# Designing a minibinder against a DUF4430 domain-containing protein

The target is a DUF4430 domain-containing protein from Erysipelotrichaceae.

Target sequence: MNNEKEMDCRGRDFGRNSGLCAGLQRVKTETVAGAKTINVTVVNEIDGTELFSGAIKTDAETLGGMLEGAPELKAKMETSTYGRLLTALLDVEQGDMATGPWWLYESENNEACKTAGFCPAVDETPIQDQDQFTFKYTDSY

Starting binder: MRVILTKENDKYTIEAYDNDGEIRFRAPGVKKENIKKVLKELYEKYPAVQQMALNLLKKLKKQ

Backbone model:
């Protein structure tokens, strides 16, 4: 009668790293084989500050999936017909649709952004290992 | 939603396809100065492509 009482979440994983509760599943770091590294820079262009710069490890297939699964970025998204809209990063919220400020983004090496000549919507932008994205909070486009 | 911009001569065609590949928006023969208006119509109907539309407008402004 002891197997449903948080066996893998409570005190069973002392000194170990597990994905859910620091459990055994993270004992081998190479168990994230196939994980992508996405290099992310987040800037506020209005005041010239850099809010984030770092590597995000992800198994997501799209930019939207990476944002959802990256707590470092504190992303908020709104679900709508045919995809999601990024509404906040790092507690900085997008403004009015007509007047901004807005979250825009670009990439010099993402294949979808290069092929289209602009980055598609977050759920339509496939990502590959070593992709770089810059997110810019701006009142000008 | 996947949006495709095609340029032919000095005019653009803007098409948007839903997740099943069905076309939901098509504006053929758009002059460059009208692209902003057309993209605004698109993202007012489909908010998920707002940032894509602004990324595109910023790119076109540099040209």

Every structure and binding outcome described here is a computed prediction, not an experimental measurement.

## Helix 2 and the binder's loops

Round 1 introduces N55L and K61P, and the variant ranks far lower than the starting design, our parent sequence. Binder Asn55, in helix 2, hydrogen-bonds to the backbone of target Tyr105 and Cys119; leucine cannot, and rests against target Phe118 instead. Pro61 loses the lysine's packing and hydrogen bond with target Tyr141, and proline also tends to disrupt helices. Either substitution could be responsible.

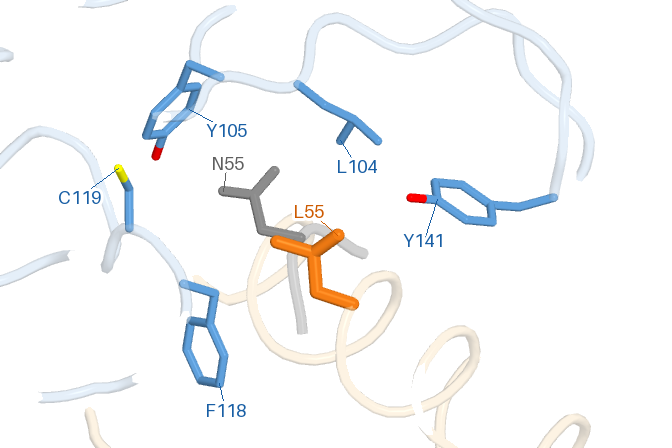
N55L near target Tyr105, Phe118 and Cys119, with the old side chain gray, the new one orange and target residues blue. These views use one predicted model apiece and draw its polar contacts as dashes; a bond that most other predictions lack is treated as absent in the text.

In round 2, Q50N with K59G is expected to hurt badly. The parent's Gln50 lies against target Leu85 and Met97 and hydrogen-bonds to Gln94, while its Lys59 only grazes target Gly117. Asparagine has less reach and glycine may loosen helix 2, but the variant cannot be placed reliably enough to check.

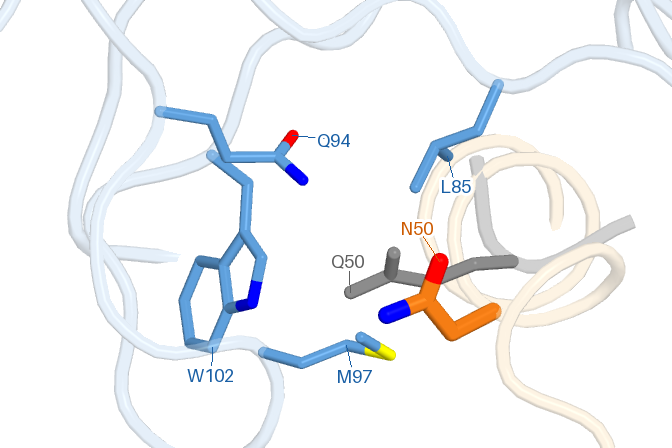
Q50N with target Leu85, Gln94, Met97 and Trp102.

Round 3 pairs M1N with N19W and is predicted to be very damaging. Both binder loop residues originally touch target Tyr82, and Met1 also makes backbone hydrogen bonds to it and to Glu124. Losing methionine's nonpolar surface or adding a bulky indole might upset this corner, though no trustworthy binding mode emerges.

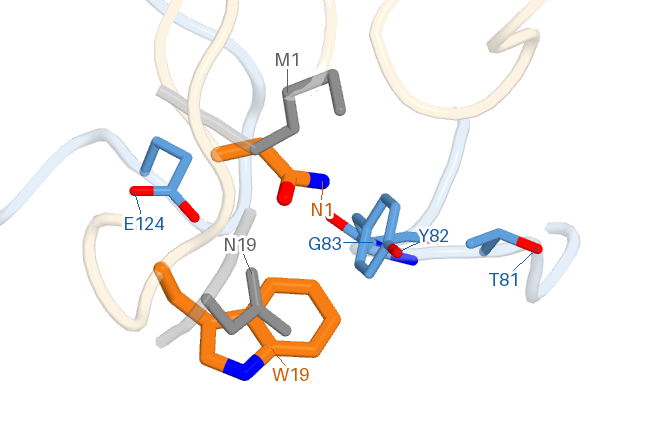
M1N and N19W, laid onto the parent's pose, near target Thr81, Tyr82 and Glu124.

R2Q and P47K, in round 4, are predicted to impair binding. The binder's first strand loses only a glancing contact between Arg2 and target Glu124. Lys47 trades proline's contact with target Ser80 for packing against Leu85 and Met97 and a salt bridge to Glu78. These apparent gains do not explain the result; the loop may miss proline's rigidity.

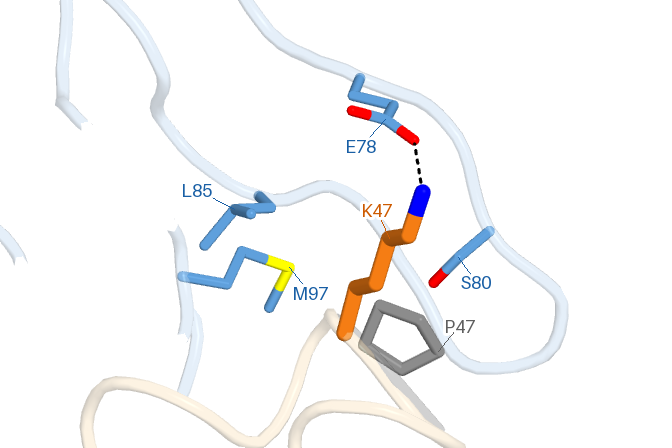
P47K with target Glu78, Ser80, Leu85 and Met97.

## Helices 1 and 2

Round 5 brings Y43R and Q50V, which together rank much lower. Binder Tyr43, in helix 1, shares target Met97 with Gln50. Arginine puts a charge beside that nonpolar side chain, and valine is short and poorly suited to a helix. With the docking uncertain, both explanations are conjecture.

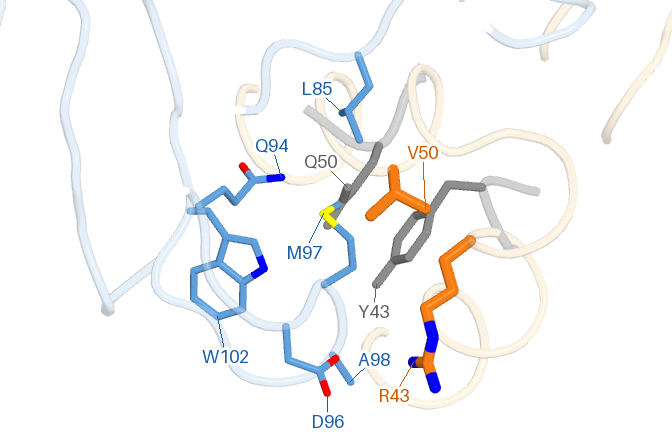
Q50V and Y43R near target Leu85, Gln94, Met97 and Trp102.

E44M, in round 6, is predicted to be tolerated, ranking about level with the parent sequence, which stays in place. Binder Glu44 has no persistent partner, whereas methionine reaches target Met97 and Ala98. Binder Lys40 also meets Ala98, but Met1 loses its hydrogen bond to target Glu124. The extra packing brings no evident net benefit.

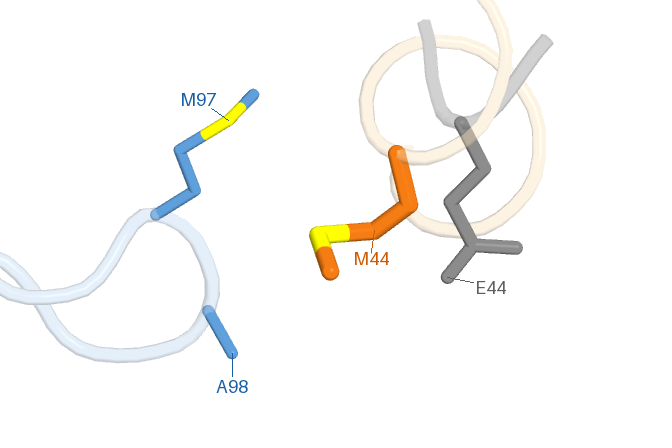
E44M beside target Met97 and Ala98.

Round 7 makes N55S alone, and it is expected to hurt. Serine touches target Phe118 but no longer bonds to the backbone of Tyr105 and Cys119. Polarity alone seems insufficient here: the site probably needs the reach of asparagine's amide, which both donates and accepts hydrogen bonds.

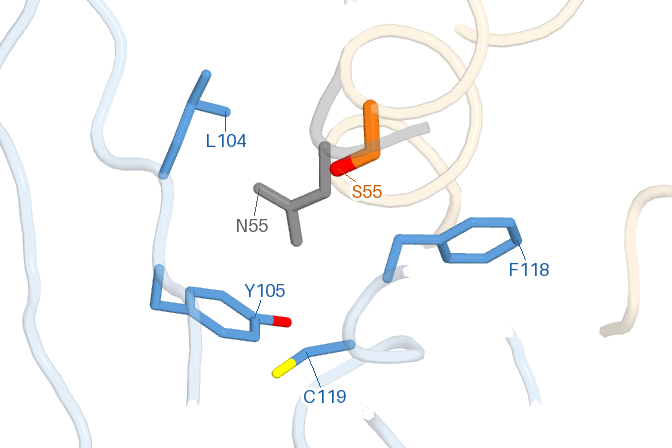
N55S with target Tyr105, Phe118 and Cys119.

Combining Y46V and Q50N in round 8 is predicted to impair binding severely. Valine removes a binder ring that leans on target Tyr82, and asparagine again shortens the side chain facing target Leu85, Gln94 and Met97. The model finds no convincing arrangement, and the two effects cannot be separated.

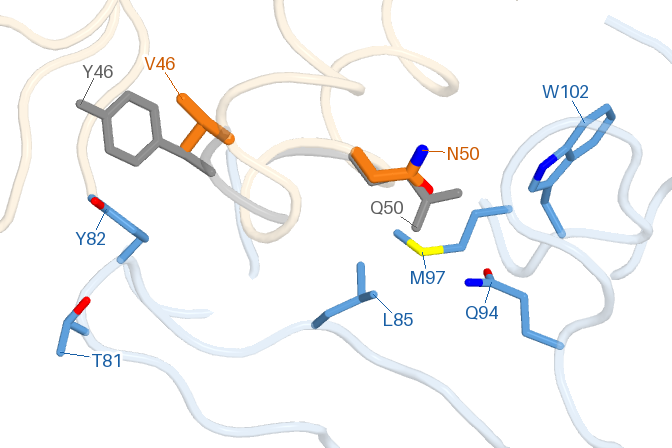
Q50N and Y46V near target Tyr82, Leu85, Gln94 and Met97.

For round 9 the substitutions are Q50E and L56E, and the ranking falls far below the parent's. Both put acids where helix 2 meets nonpolar target residues: Leu85 and Met97 at binder position 50, Phe118 at position 56. The cost of shielding charges from water is a plausible cause, though the complex is too uncertain to show it.

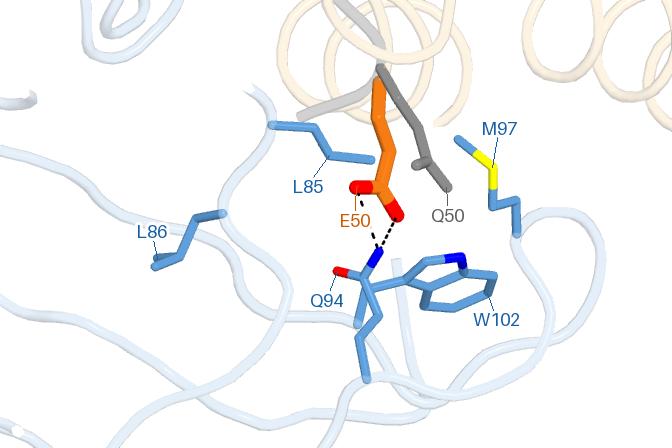
Q50E with target Leu85, Gln94, Met97 and Trp102.

N55R with K58W, in round 10, is predicted to be highly damaging, and no dependable pose results. Arginine is probably too long to reproduce binder Asn55's hydrogen bonds to the target backbone. Binder Lys58 lies against target Tyr141 and forms a salt bridge with Glu45, which tryptophan cannot do.

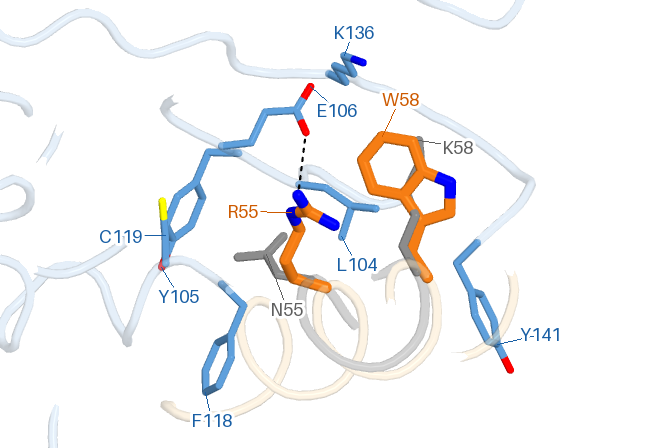
N55R and K58W near target Tyr105, Cys119, Lys136 and Tyr141.

## Around target Tyr82 and Met97

Round 11, with A48Y and K58M, ranks lower. Binder Ala48 sits against target Gly83 and makes a backbone hydrogen bond to Ser80; tyrosine instead lies on Ser80 and Tyr82. Met58 exchanges the Glu45 salt bridge and Tyr141 contact for packing against target Leu104 and Glu106. Neighboring contacts shift too, with binder Tyr46 leaving target Tyr82, so both bulk at 48 and lost charge at 58 are suspects.

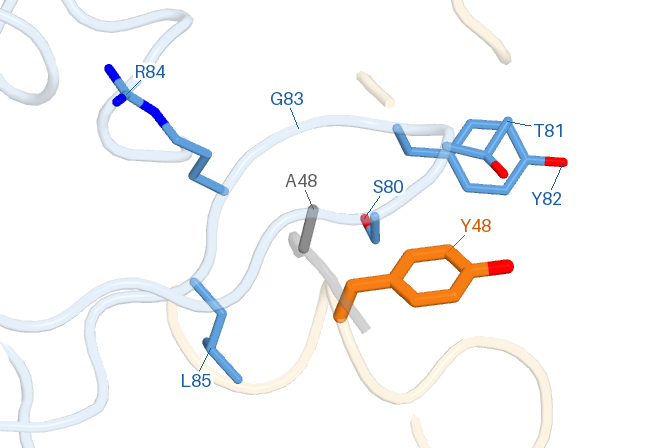
A48Y with target Ser80, Tyr82 and Gly83.

In round 12, Y46A is expected to hurt. Alanine in this binder loop still touches target Tyr82, but a methyl group presumably covers much less of it than an aromatic ring does.

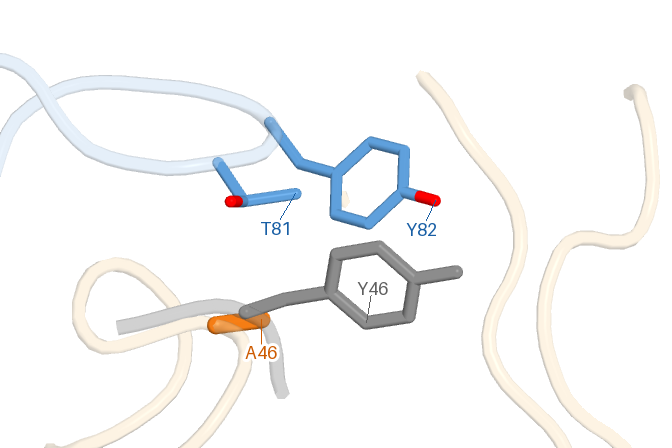
Y46A beside target Thr81 and Tyr82.

Q50Y, the substitution in round 13, is predicted to impair binding greatly. Tyrosine keeps contact with target Met97 and hydrogen-bonds to its backbone and to Trp102, but gives up Leu85 and Gln94. Binder Tyr43 now meets target Leu85, while binder Asp18 leaves target Tyr82. The contacts do not readily explain so large a drop; the ring may be too big to fit without displacing its neighbors.

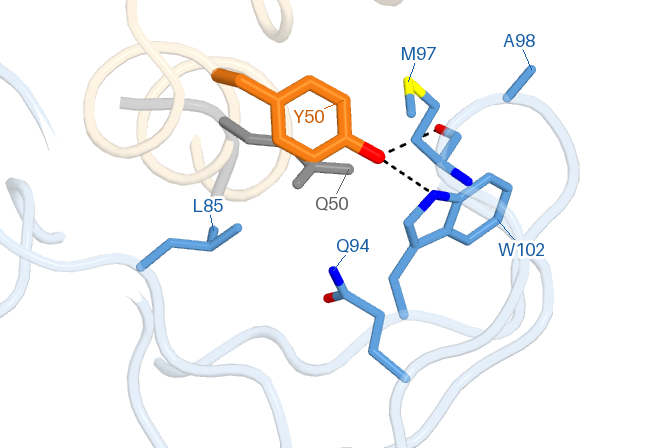
Q50Y with target Leu85, Gln94, Met97 and Trp102.

Round 14 makes R24L, which is predicted to be damaging. Both side chains, projecting from the binder's third strand, touch target Tyr82, and farther away binder Lys61 loses its hydrogen bond to target Tyr141. Arginine's flat, charged tip may suit an aromatic partner better, but the contacts leave the cause open.

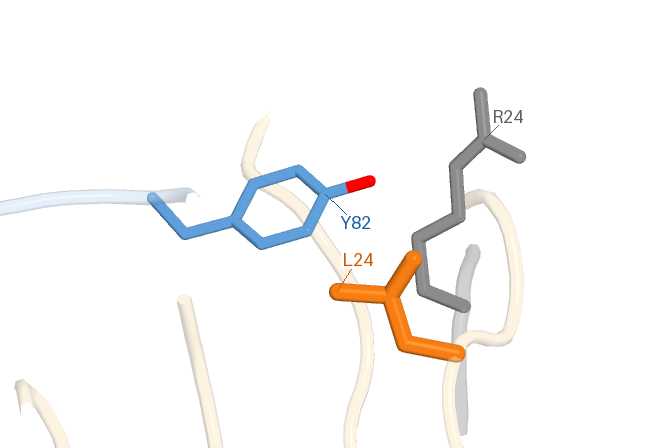
R24L next to target Tyr82.

## Helix 2 and the loop leading into it

Round 15 combines M52A and L56M, and the pair is predicted to improve binding. Binder Met52 touches target Phe118 and Pro120, whereas alanine keeps only Pro120. Met56 takes over leucine's contact with Phe118. No new partner appears, so perhaps a small residue and a flexible one fit this surface more comfortably. Both enter the parent sequence, with the credit undivided.

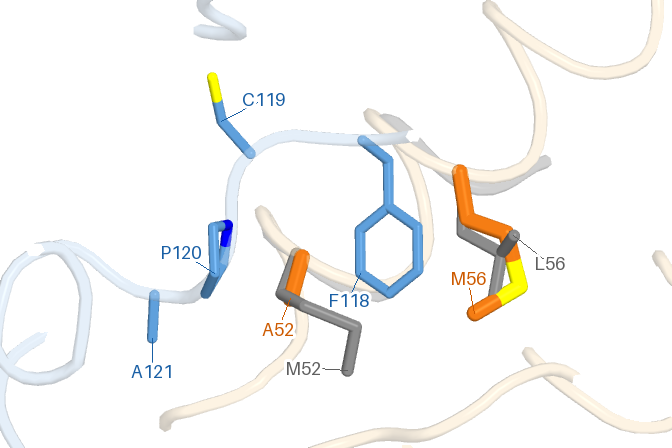
M52A and L56M with target Phe118 and Pro120.

In round 16, K58R ranks higher than that new parent and is carried forward. Arginine retains the salt bridge to target Glu45 and the packing against Tyr141, and adds contact with Leu104 and a hydrogen bond to the Ser140 backbone. Its broader charged group seems to gain more than it pays for approaching target Lys136, also positive. Elsewhere, binder Lys59 pairs with target Glu106, and binder Gln50 exchanges its Leu85 contact for a hydrogen bond to the target's Met97 backbone.

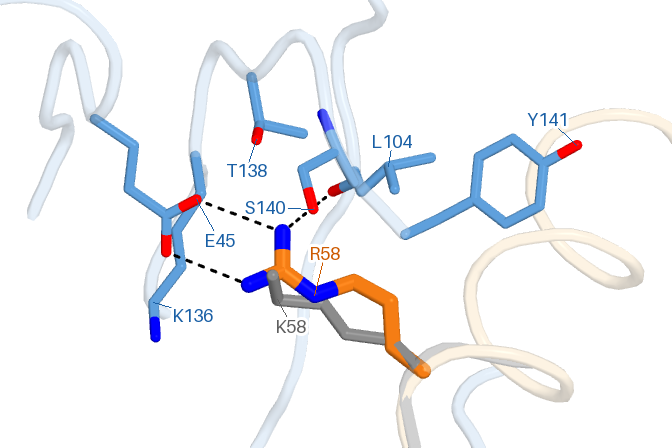
K58R with target Glu45, Leu104, Lys136, Ser140 and Tyr141.

D18V and N55Q, in round 17, are expected to hurt. Valine touches target Tyr82 just as aspartate does. Gln55 keeps the hydrogen bond to target Tyr105 and brushes Phe118 but loses Cys119, suggesting that even one extra methylene misplaces the amide. Binder Ala48 and Gln50 also lose contacts, which a new salt bridge from binder Arg2 to target Glu124 apparently cannot offset. D18V may contribute as well.

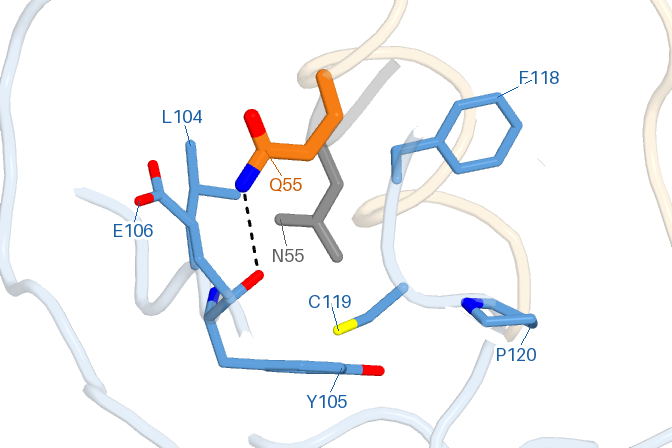
N55Q with target Tyr105, Phe118 and Cys119.

Round 18 introduces A48V and Q50L, which together are predicted to be advantageous and are kept. Val48 gives up the backbone hydrogen bond to target Ser80 but nestles against Tyr82, Gly83 and Arg84. Leu50 sheds glutamine's hydrogen bonds to target Gln94 and Met97 and packs against Met97 and Trp102. Well-fitted nonpolar contacts can apparently replace these polar ones, though neither substitution is tested alone.

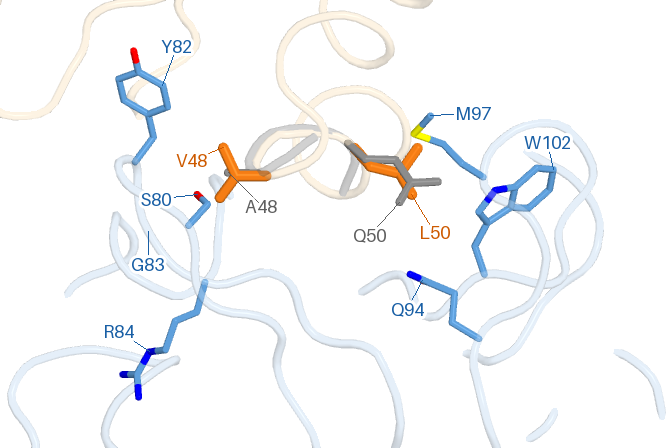
A48V and Q50L near target Tyr82, Gly83, Arg84, Met97 and Trp102.

## What the target wants

The best design carries A48V, Q50L, M52A, L56M and K58R. It ranks far higher than the start, and its interface is predicted with confidence.

Final binder: MRVILTKENDKYTIEAYDNDGEIRFRAPGVKKENIKKVLKELYEKYPVVLQAALNMLRKLKKQ

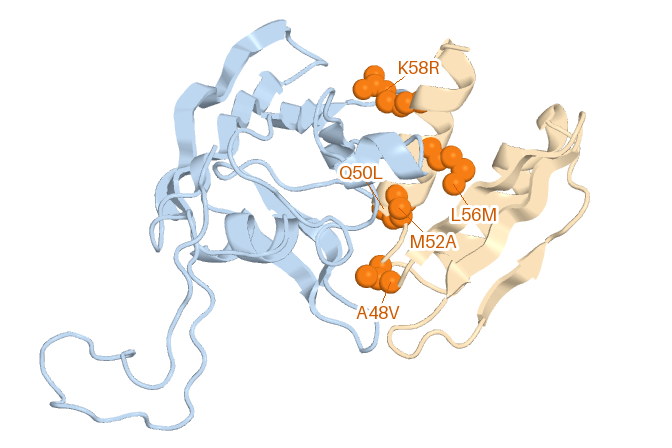
The final complex, with the target pale blue, the binder pale orange and side chains that differ from the start as orange spheres.

The predictions favor a helix 2 that bonds precisely to the target backbone. Binder Asn55 reaches target Tyr105 and Cys119, and every variant replacing it ranks lower. Binder Gln51, never varied, bonds to target Gln94 and the backbone of Leu86 and Trp103. Position 58 favors a positive charge facing target Glu45, with arginine ahead of lysine.

Around these, the predictions favor moderately sized nonpolar side chains: valine at 48 with leucine at 50, and alanine at 52 with methionine at 56. Binder Leu54, also unvaried, packs against target Trp102, Leu104 and Tyr141. At the edges, Met1, Arg24 and Tyr46 are worth keeping against target Tyr82, as are Tyr43 against Met97 and Lys61 against Tyr141.

They disfavor tyrosine at 50 and trimming Tyr46. On the weaker evidence of paired substitutions, they also argue against short side chains at 50, acids facing nonpolar patches, a large ring at 48, and proline or glycine in helix 2.